# Designing a nanobody against small ribosomal subunit protein uS17

Target, small ribosomal subunit protein uS17: MRVLTYSSVPKTVLNVKPPKTNCNDPVCPFHGSLGVRGRVFEGTVAASKSPKTVSVARAYLHFDRKYNRYERRRSRTLAHNPPCIAAGTGDKVVFAECRPLSKEVAFVLVEKKGSIS

Starting nanobody, numbered sequentially along its chain: QVQLQESGGGLVQAGDSLRLSCTTSGSISSIKLTGWFRQAPGEEREFGASITRNGSAFYADSVKGRFTISRDNAKNTVYLQMNSLKAEDTAVYYCAASKNLYIDYSYDYDYWGQGTQVTVSS

This is the structural model for those sequences.
Amino acid sequence: MRVLTYSSVPKTVLNVKPPKTNCNDPVCPFHGSLGVRGRVFEGTVAASKSPKTVSVARAYLHFDRKYNRYERRRSRTLAHNPPCIAAGTGDKVVFAECRPLSKEVAFVLVEKKGSIS
Amino acid sequence: QVQLQESGGGLVQAGDSLRLSCTTSGSISSIKLTGWFRQAPGEEREFGASITRNGSAFYADSVKGRFTISRDNAKNTVYLQMNSLKAEDTAVYYCAASKNLYIDYSYDYDYWGQGTQVTVSS
Repeated sequence: MRVLTYSSVPKTVLNVKPPKTNCNDPVCPFHGSLGVRGRVFEGTVAASKSPKTVSVARAYLHFDRKYNRYERRRSRTLAHNPPCIAAGTGDKVVFAECRPLSKEVAFVLVEKKGSIS
Repeated sequence: QVQLQESGGGLVQAGDSLRLSCTTSGSISSIKLTGWFRQAPGEEREFGASITRNGSAFYADSVKGRFTISRDNAKNTVYLQMNSLKAEDTAVYYCAASKNLYIDYSYDYDYWGQGTQVTVSS
């Protein structure tokens, strides 16, 4: 079992490209005090839930034992969207687990992939 | 500890076919998915196709209909048959294996081969 720690995120620990812009978000993993766990995940932003919260979709396979077959399903994970990341619907993103920021939000975006600006 | 070895890459012309092979060895009992990603210069790794242990295959839209993934469990080998190749298919092709069932993203895969170059000239 890997032990994850909540601390200020050193950019090199996550092996992600830090954002080039700064922000004043107190729960930004780069510019605020939010700690993240070391394992990251990748997905696609499916919806913007609020200015700072996005829904991230990932596809996975579910095995149906009764019919002995796999079917494709989608998971949704709510994540905090720091202003320095500013991901929108359709963007490919990297996200990590953090302390609960609300009832439903315990992840934060740490990279927007393929972004130029 | 799992090792993956790709083979079958090369230089071909548009419209040609190639078959890539990926042989797995080591502690393979925990592997649930084996598949192929590709990376063109200056681009991120892109999902191509994956196959489950029981043979169910899944494809990215960009290769669906042209590529076929298959496996030979007796040889611990997964194949990628690439037909109707286009210049845009030029990339390093990586075999990858995963202990979980998330399929589209490179961060979901636990083990990686060293890659084999596929170049499609126009």

All structures and binding outcomes here are computed predictions, not measurements.

## CDR3 and the target's strands

Step 1. What happens with glutamate in place of Ser106, in the binder's CDR3 loop?

Result: The change is expected to reduce affinity sharply, so the starting design remains the running best. Ser106 only grazes target Glu42, and the variant has no reliable modelled position on the target. A new negative charge near Glu42 may be unwelcome in this setting, but there are no contacts to confirm that.

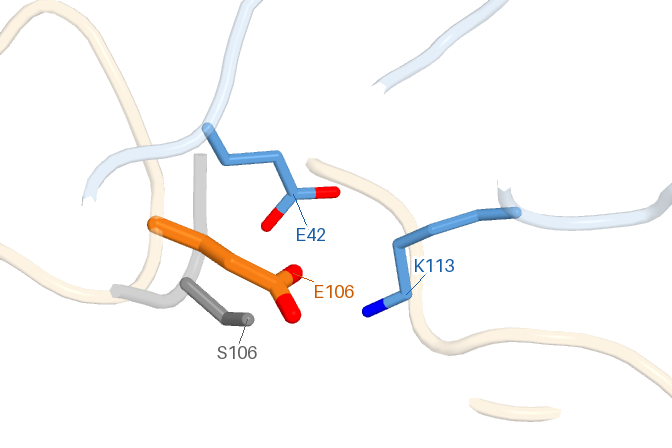
Glutamate (orange) in place of binder Ser106 (gray), overlaid on the earlier pose, with target Glu42 and Lys113 in blue. The close-ups each come from a single predicted structure, whose polar contacts are dashed; the description keeps to bonds found in a majority of the models.

Step 2. How does CDR3 fare with glutamine in place of Asn100, asparagine in place of Tyr102 and aspartate in place of Tyr105?

Result: Together they are expected to reduce affinity, and none is kept. Binder Asn100 has no lasting contact, but Tyr102 lies against target Arg58 and Tyr60, while Tyr105 covers target Glu42, Gly43 and Lys92 and hydrogen-bonds to Thr44. The variant cannot be placed with confidence. Losing both broad rings is a plausible cause.

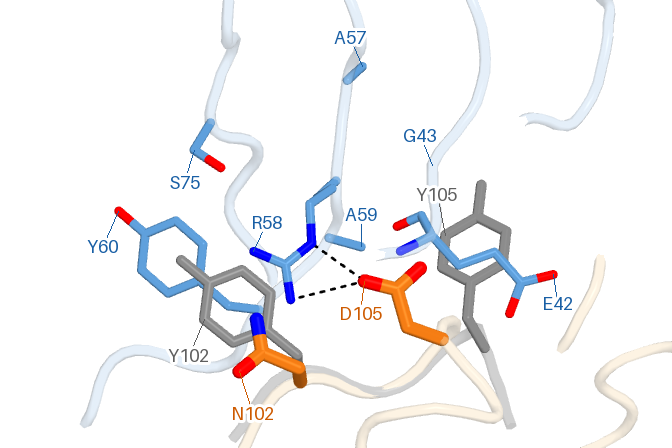
Aspartate in place of binder Tyr105 and asparagine in place of Tyr102, with target Glu42, Gly43, Arg58 and Tyr60.

Step 3. What about tryptophan in place of Phe58 in CDR2, with aspartate in place of Ile103 and methionine in place of Tyr107 in CDR3?

Result: Much lower affinity is expected, and the set is dropped. Binder Phe58 and Ile103 both touch target Leu61, and Ile103 also meets target Arg72 and pairs its backbone with Ala59. Binder Tyr107 covers target Val40, Glu42 and Val94. No dependable pose emerges for the variant. Burying a charge beside the leucine could be costly, though any of the changes may contribute.

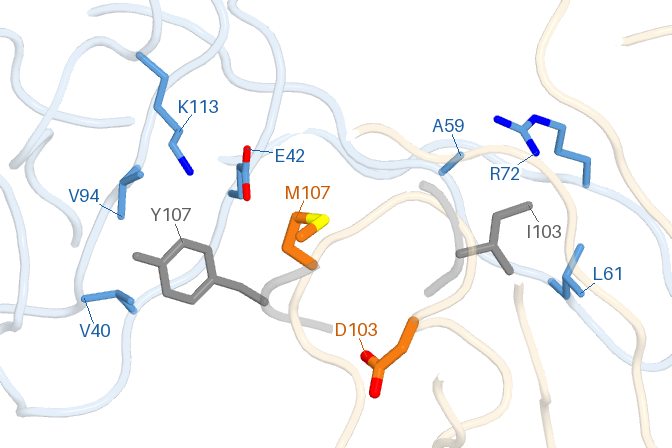
Methionine in place of binder Tyr107 and aspartate in place of Ile103, overlaid on the earlier pose, with target Val40, Glu42, Ala59 and Leu61.

## The surfaces around target Tyr70 and Val40

Step 4. What follows from valine in place of Thr52 and aspartate in place of Asn54 in CDR2, plus arginine in place of Tyr107?

Result: This combination is expected to enhance affinity and becomes the running best. Binder positions 52 and 54 still rest on target Tyr70. Arg107 keeps the tyrosine's packing partners, hydrogen-bonds to the backbone of target Asn15 and forms a salt bridge with Glu111. These polar links may outweigh the nearby positive charge of target Lys113, but the CDR2 changes could equally supply the gain.

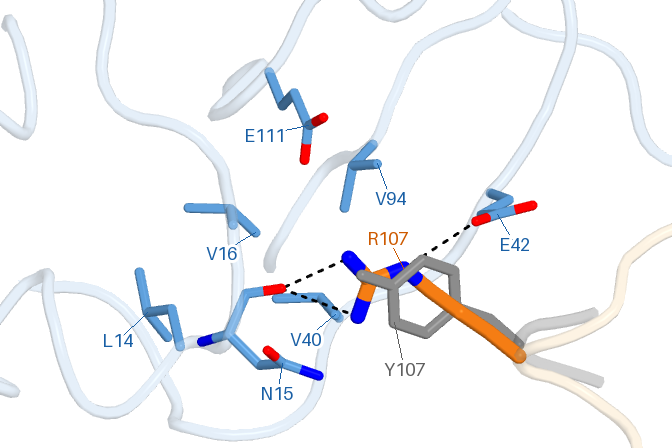
Arginine in place of binder Tyr107, with target Asn15, Val40, Glu42, Val94 and Glu111.

Step 5. How does the binder respond to isoleucine in place of Val52 and tryptophan in place of Arg107?

Result: The pair is expected to reduce affinity and is set aside. Ile52 reaches target Leu61 as well as Tyr70. Trp107 hydrogen-bonds to target Arg39 and Glu42 but gives up Val94 and the Glu111 salt bridge, while binder Leu101 slips off target Tyr70. The new contacts apparently do not repay those lost.

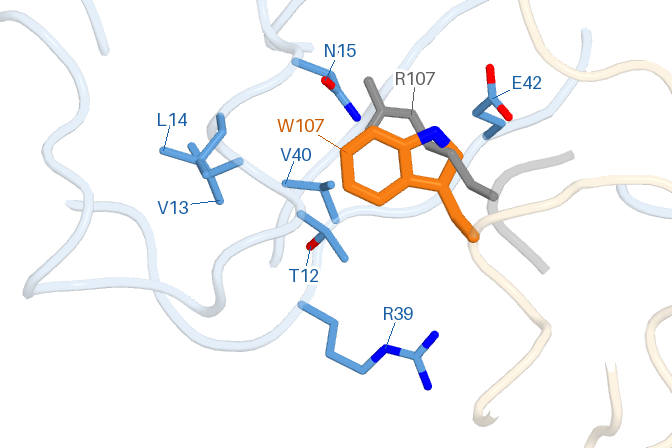
Tryptophan in place of binder Arg107, with target Asn15, Arg39, Val40 and Glu42.

## Around target Arg58, Glu42 and Arg72

Step 6. What does aspartate in place of Tyr102 do to the binder?

Result: A large reduction in affinity is expected, so Tyr102 stays. Its ring lies on target Arg58 and Tyr60, and with aspartate the complex has no trustworthy arrangement. An acid near arginine may look attractive, but this short side chain probably cannot replace the ring's packing surface.

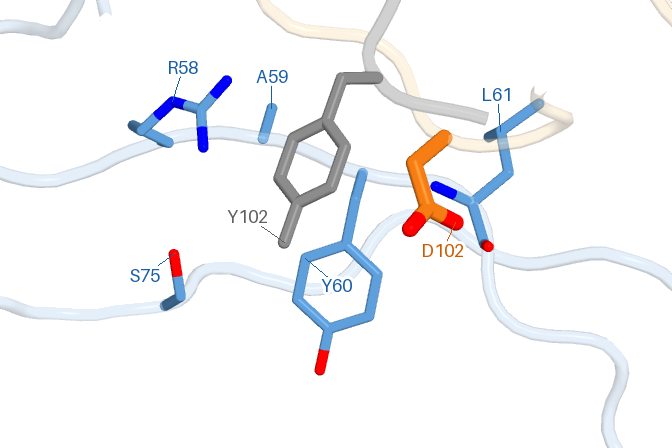
Aspartate in place of binder Tyr102, overlaid on the earlier pose, with target Arg58, Tyr60 and Ser75.

Step 7. What if CDR3 carries arginine in place of Leu101, arginine in place of Tyr102 and asparagine in place of Tyr105?

Result: Affinity is expected to stay about the same, and the running best stands. Arg101 preserves the backbone hydrogen bond to target Leu61 and the packing on Leu61 and Tyr70, adding a hydrogen bond to the latter. Arg102 still lies on target Arg58 and Tyr60, despite the like charge, and bonds to Ser75. Asn105 bonds to the backbone of target Glu42. Arginine's long chain may partly substitute for a hydrophobic side chain.

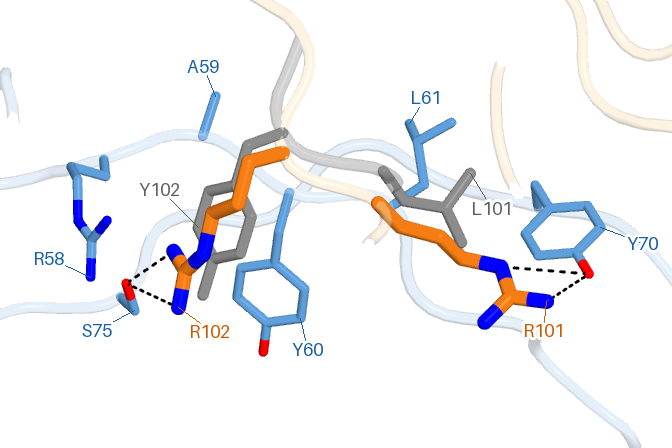
Arginines in place of binder Leu101 and Tyr102, with target Arg58, Tyr60, Leu61, Tyr70 and Ser75.

Step 8. What does histidine in place of Tyr105 do to the binder?

Result: This single change is expected to enhance affinity, and it joins the running best. The tyrosine touches target Glu42, Gly43 and Arg58, whereas histidine touches only Glu42. Elsewhere, binder Ile103 gains packing and a restored backbone hydrogen bond with target Ala59, and binder Ser56 meets target Tyr70 as binder Leu101 leaves it. The smaller ring may let the loop settle closer to the target's strand.

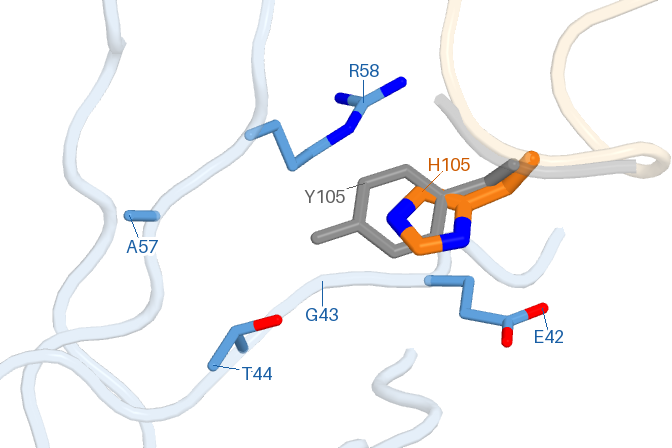
Histidine in place of binder Tyr105, with target Glu42, Gly43 and Arg58.

Step 9. What comes of proline in place of Ser56 in CDR2 and glutamate in place of Asp104 in CDR3?

Result: The two are expected to reduce affinity greatly, and neither is kept. Ser56 touches target Tyr70, and Asp104 forms a salt bridge with target Arg72. The variant's placement is uncertain. Proline might distort CDR2, or the longer acid might misalign the salt bridge; this step cannot separate them.

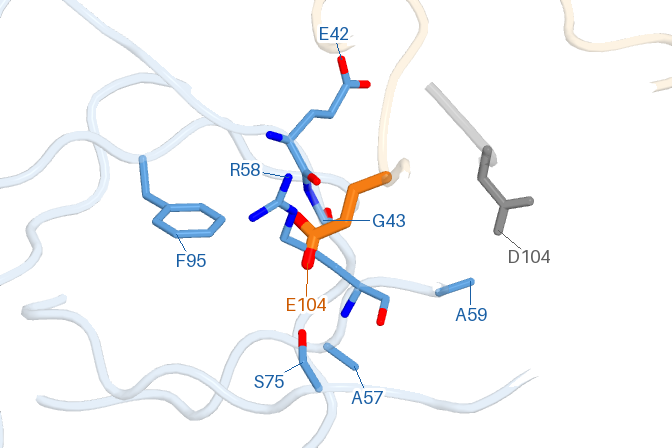
Glutamate in place of binder Asp104, overlaid on the earlier pose, with target Ala57, Arg58, Ala59 and Ser75.

## The target strand at Ala59 and Leu61

Step 10. How does the binder fare with serine in place of Ile103?

Result: Serine is expected to reduce affinity, so isoleucine remains. Ile103 nestles against target Ala59, Leu61 and Arg72, with a backbone hydrogen bond to Ala59. Serine retains only the Leu61 contact. A larger, branched side chain probably both fills this space and steadies the backbone.

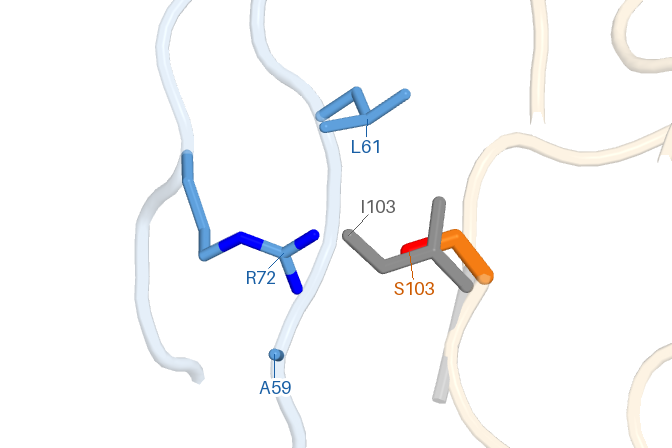
Serine in place of binder Ile103, with target Ala59, Leu61 and Arg72.

Step 11. What if the binder has threonine in place of Val52, proline in place of Ile103 and tyrosine in place of His105?

Result: Expected affinity is essentially unchanged, and the set is not adopted. Thr52 stays on target Tyr70, and Tyr105 again reaches target Gly43 and Arg58. Pro103, which lacks a backbone NH, loses the bond to target Ala59 but contacts Tyr60 and Leu61. Its rigid, nonpolar ring may compensate, as may a new contact between binder Phe58 and target Arg72.

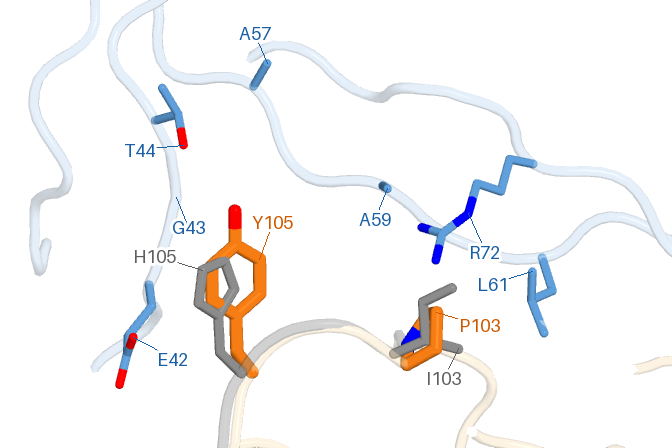
Proline in place of binder Ile103 and tyrosine in place of His105, with target Glu42, Gly43, Ala59 and Leu61.

Step 12. And glycine in place of the binder's Ile103?

Result: Glycine is expected to reduce affinity steeply and is discarded. Where isoleucine sits against target Ala59, Leu61 and Arg72, glycine has no side chain to offer, and no convincing complex is predicted. Taken with serine, this suggests that position 103 needs some bulk and limited flexibility.

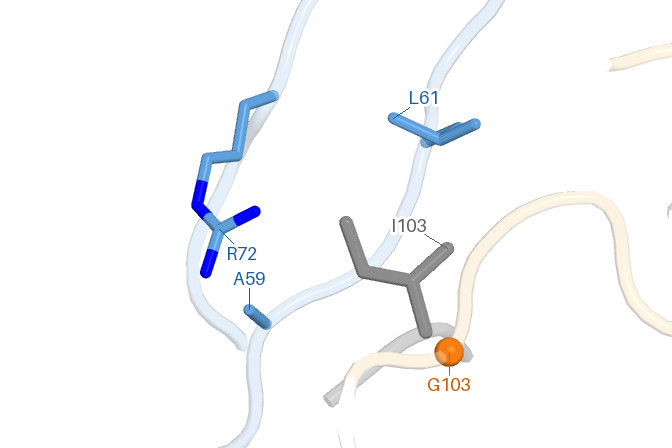
Glycine in place of binder Ile103, overlaid on the earlier pose, with target Ala59, Leu61 and Arg72.

Step 13. What is the effect of leucine in place of Phe58 in CDR2?

Result: Reduced affinity is expected, and Phe58 is retained. The ring spans target Leu61 and Tyr70, while leucine reaches only Leu61. Binder Ile103 picks up target Tyr60, seemingly too little to compensate. Reach appears to matter here along with hydrophobicity.

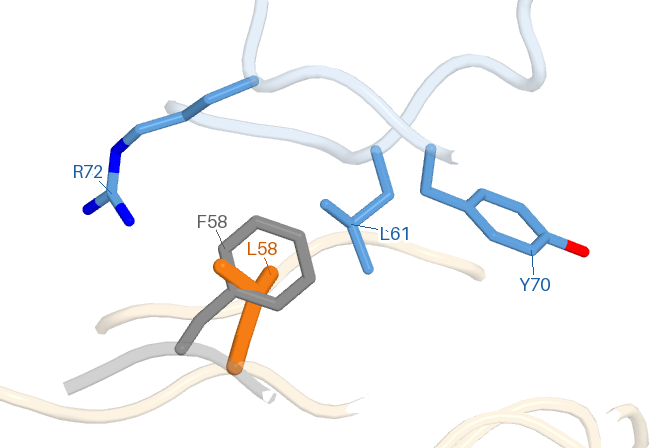
Leucine in place of binder Phe58, with target Leu61, Tyr70 and Arg72.

Step 14. What happens in CDR3 with threonine in place of Ile103 and glutamate in place of Ser106?

Result: The pair is expected to leave affinity roughly level, so the running best holds. Threonine, branched like isoleucine, keeps the backbone bond to target Ala59 and the contact with Leu61. Ser106 has no stable partner, but Glu106 forms a salt bridge with target Lys113. The same glutamate carries a large predicted penalty in step 1, so its effect seems to depend on the surrounding binder residues.

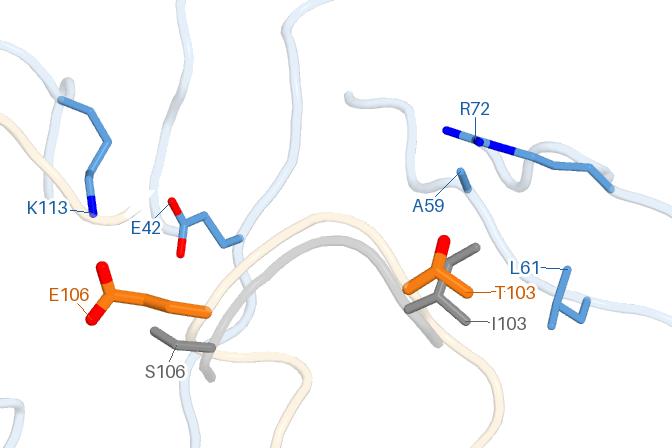
Threonine in place of binder Ile103 and glutamate in place of Ser106, with target Ala59, Leu61 and Lys113.

## Across the target's Glu42 and Leu61 patches

Step 15. How does CDR3 respond to phenylalanine in place of His105 and tyrosine in place of Arg107?

Result: These changes are expected to reduce affinity and are not carried forward. Phe105 extends beyond target Glu42 to Gly43, Lys92 and Ile116. Tyr107 keeps the arginine's packing and its bond to target Asn15, but loses the salt bridge, which in the running best is with target Glu42. Either change could be responsible, and broader contact does not guarantee a better prediction.

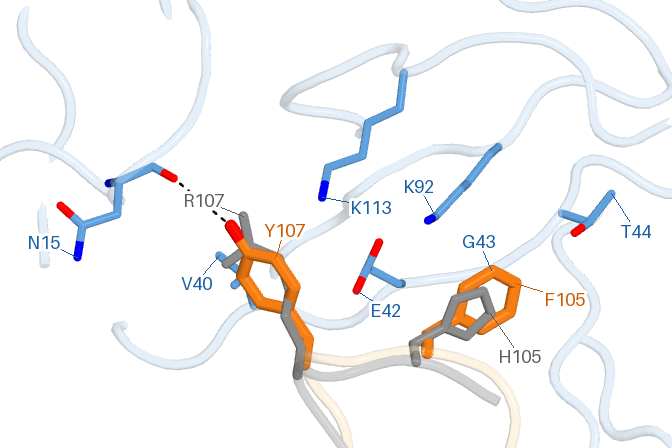
Tyrosine in place of binder Arg107 and phenylalanine in place of His105, with target Asn15, Val40, Glu42 and Lys92.

Step 16. What if the binder takes asparagine in place of Asp54, valine in place of Phe58 and glutamine in place of Ile103?

Result: Affinity is expected to fall, leaving the running best as it is. Asn54 still touches target Tyr70, but Val58 does not. Gln103 only skims the target around Leu61 and loses the backbone bond to Ala59. These losses resemble those in steps 10 and 13 and may account for the decline.

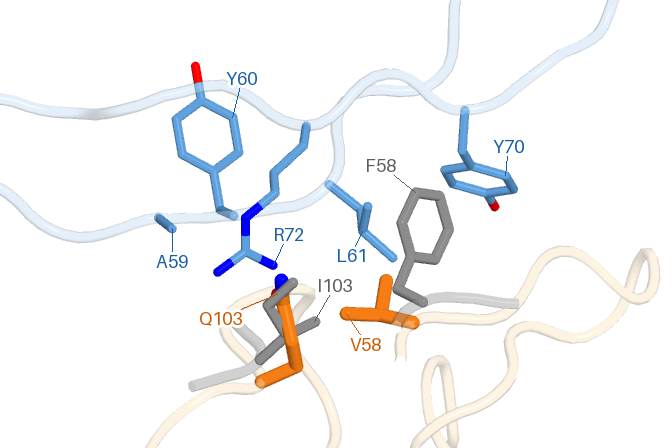
Glutamine in place of binder Ile103 and valine in place of Phe58, with target Ala59, Leu61, Tyr70 and Arg72.

Step 17. How does CDR3 fare with glycine in place of Ser98 and tyrosine in place of Arg107?

Result: The pair is expected to enhance affinity and becomes the running best. Neither residue at binder position 98 holds a contact with the target. Tyr107 gives up the links to target Asn15 and Glu42 made by arginine's polar end, but adds Phe41 to its packing on Val40, Glu42 and Val94. Binder Phe58 takes over from Ile103 against target Arg72. Tyr107 also appears in step 15, so it cannot simply be credited. Glycine may help the loop bend, though the contacts do not show this.

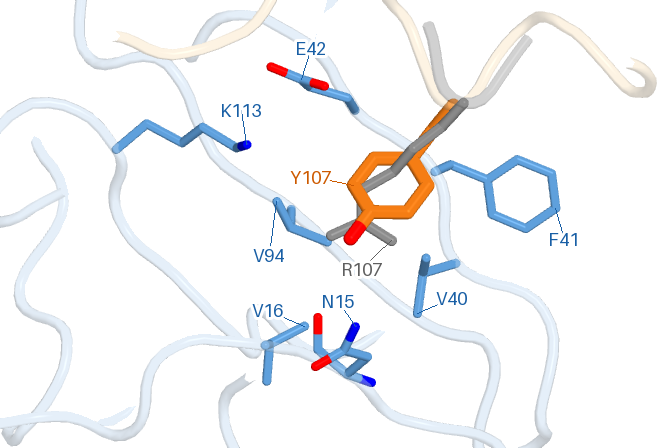
Tyrosine in place of binder Arg107, with target Val40, Phe41, Glu42 and Val94.

## The whole interface

The design from step 17 is the overall best, with much higher expected affinity than the start and moderate confidence in its predicted interface. It carries valine in place of Thr52, aspartate in place of Asn54, glycine in place of Ser98 and histidine in place of Tyr105. Position 107 is back to tyrosine.

Final nanobody: QVQLQESGGGLVQAGDSLRLSCTTSGSISSIKLTGWFRQAPGEEREFGASIVRDGSAFYADSVKGRFTISRDNAKNTVYLQMNSLKAEDTAVYYCAAGKNLYIDHSYDYDYWGQGTQVTVSS

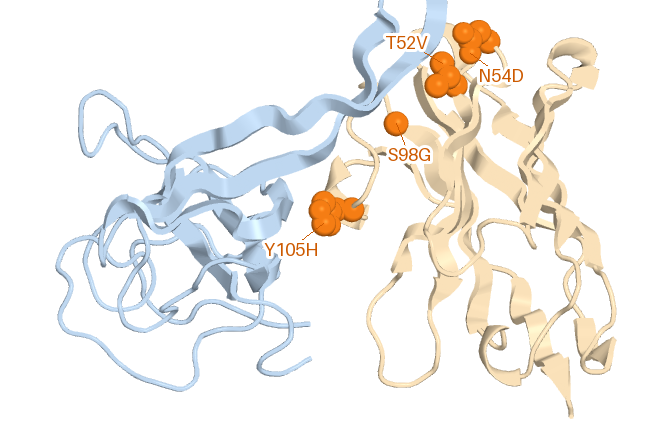
The final complex, with the target pale blue, the binder pale orange and side chains that differ from the start as orange spheres.

The predictions favor a CDR3 that runs along the target's strand, pairing the backbones of binder positions 101 and 103 with target Leu61 and Ala59. Isoleucine suits 103, with threonine or proline tolerated alongside other changes. Position 102 needs a side chain large enough to lie across target Arg58 and Tyr60. Histidine is preferred to tyrosine at 105, while tyrosine or arginine at 107 can cover target Val40, Glu42 and Val94.

In CDR2, the predictions favor phenylalanine at 58, spanning target Leu61 and Tyr70, with compact residues at 52, 54 and 56 around that tyrosine. Binder Asp104 and Asp108 supply salt bridges to target Arg72 and Arg58, although neither is tested alone.

The changes most clearly disfavored are aspartate at binder position 102, serine or glycine at 103, and leucine at 58. Glutamate at 106 is risky, as is proline at 56 combined with glutamate at 104.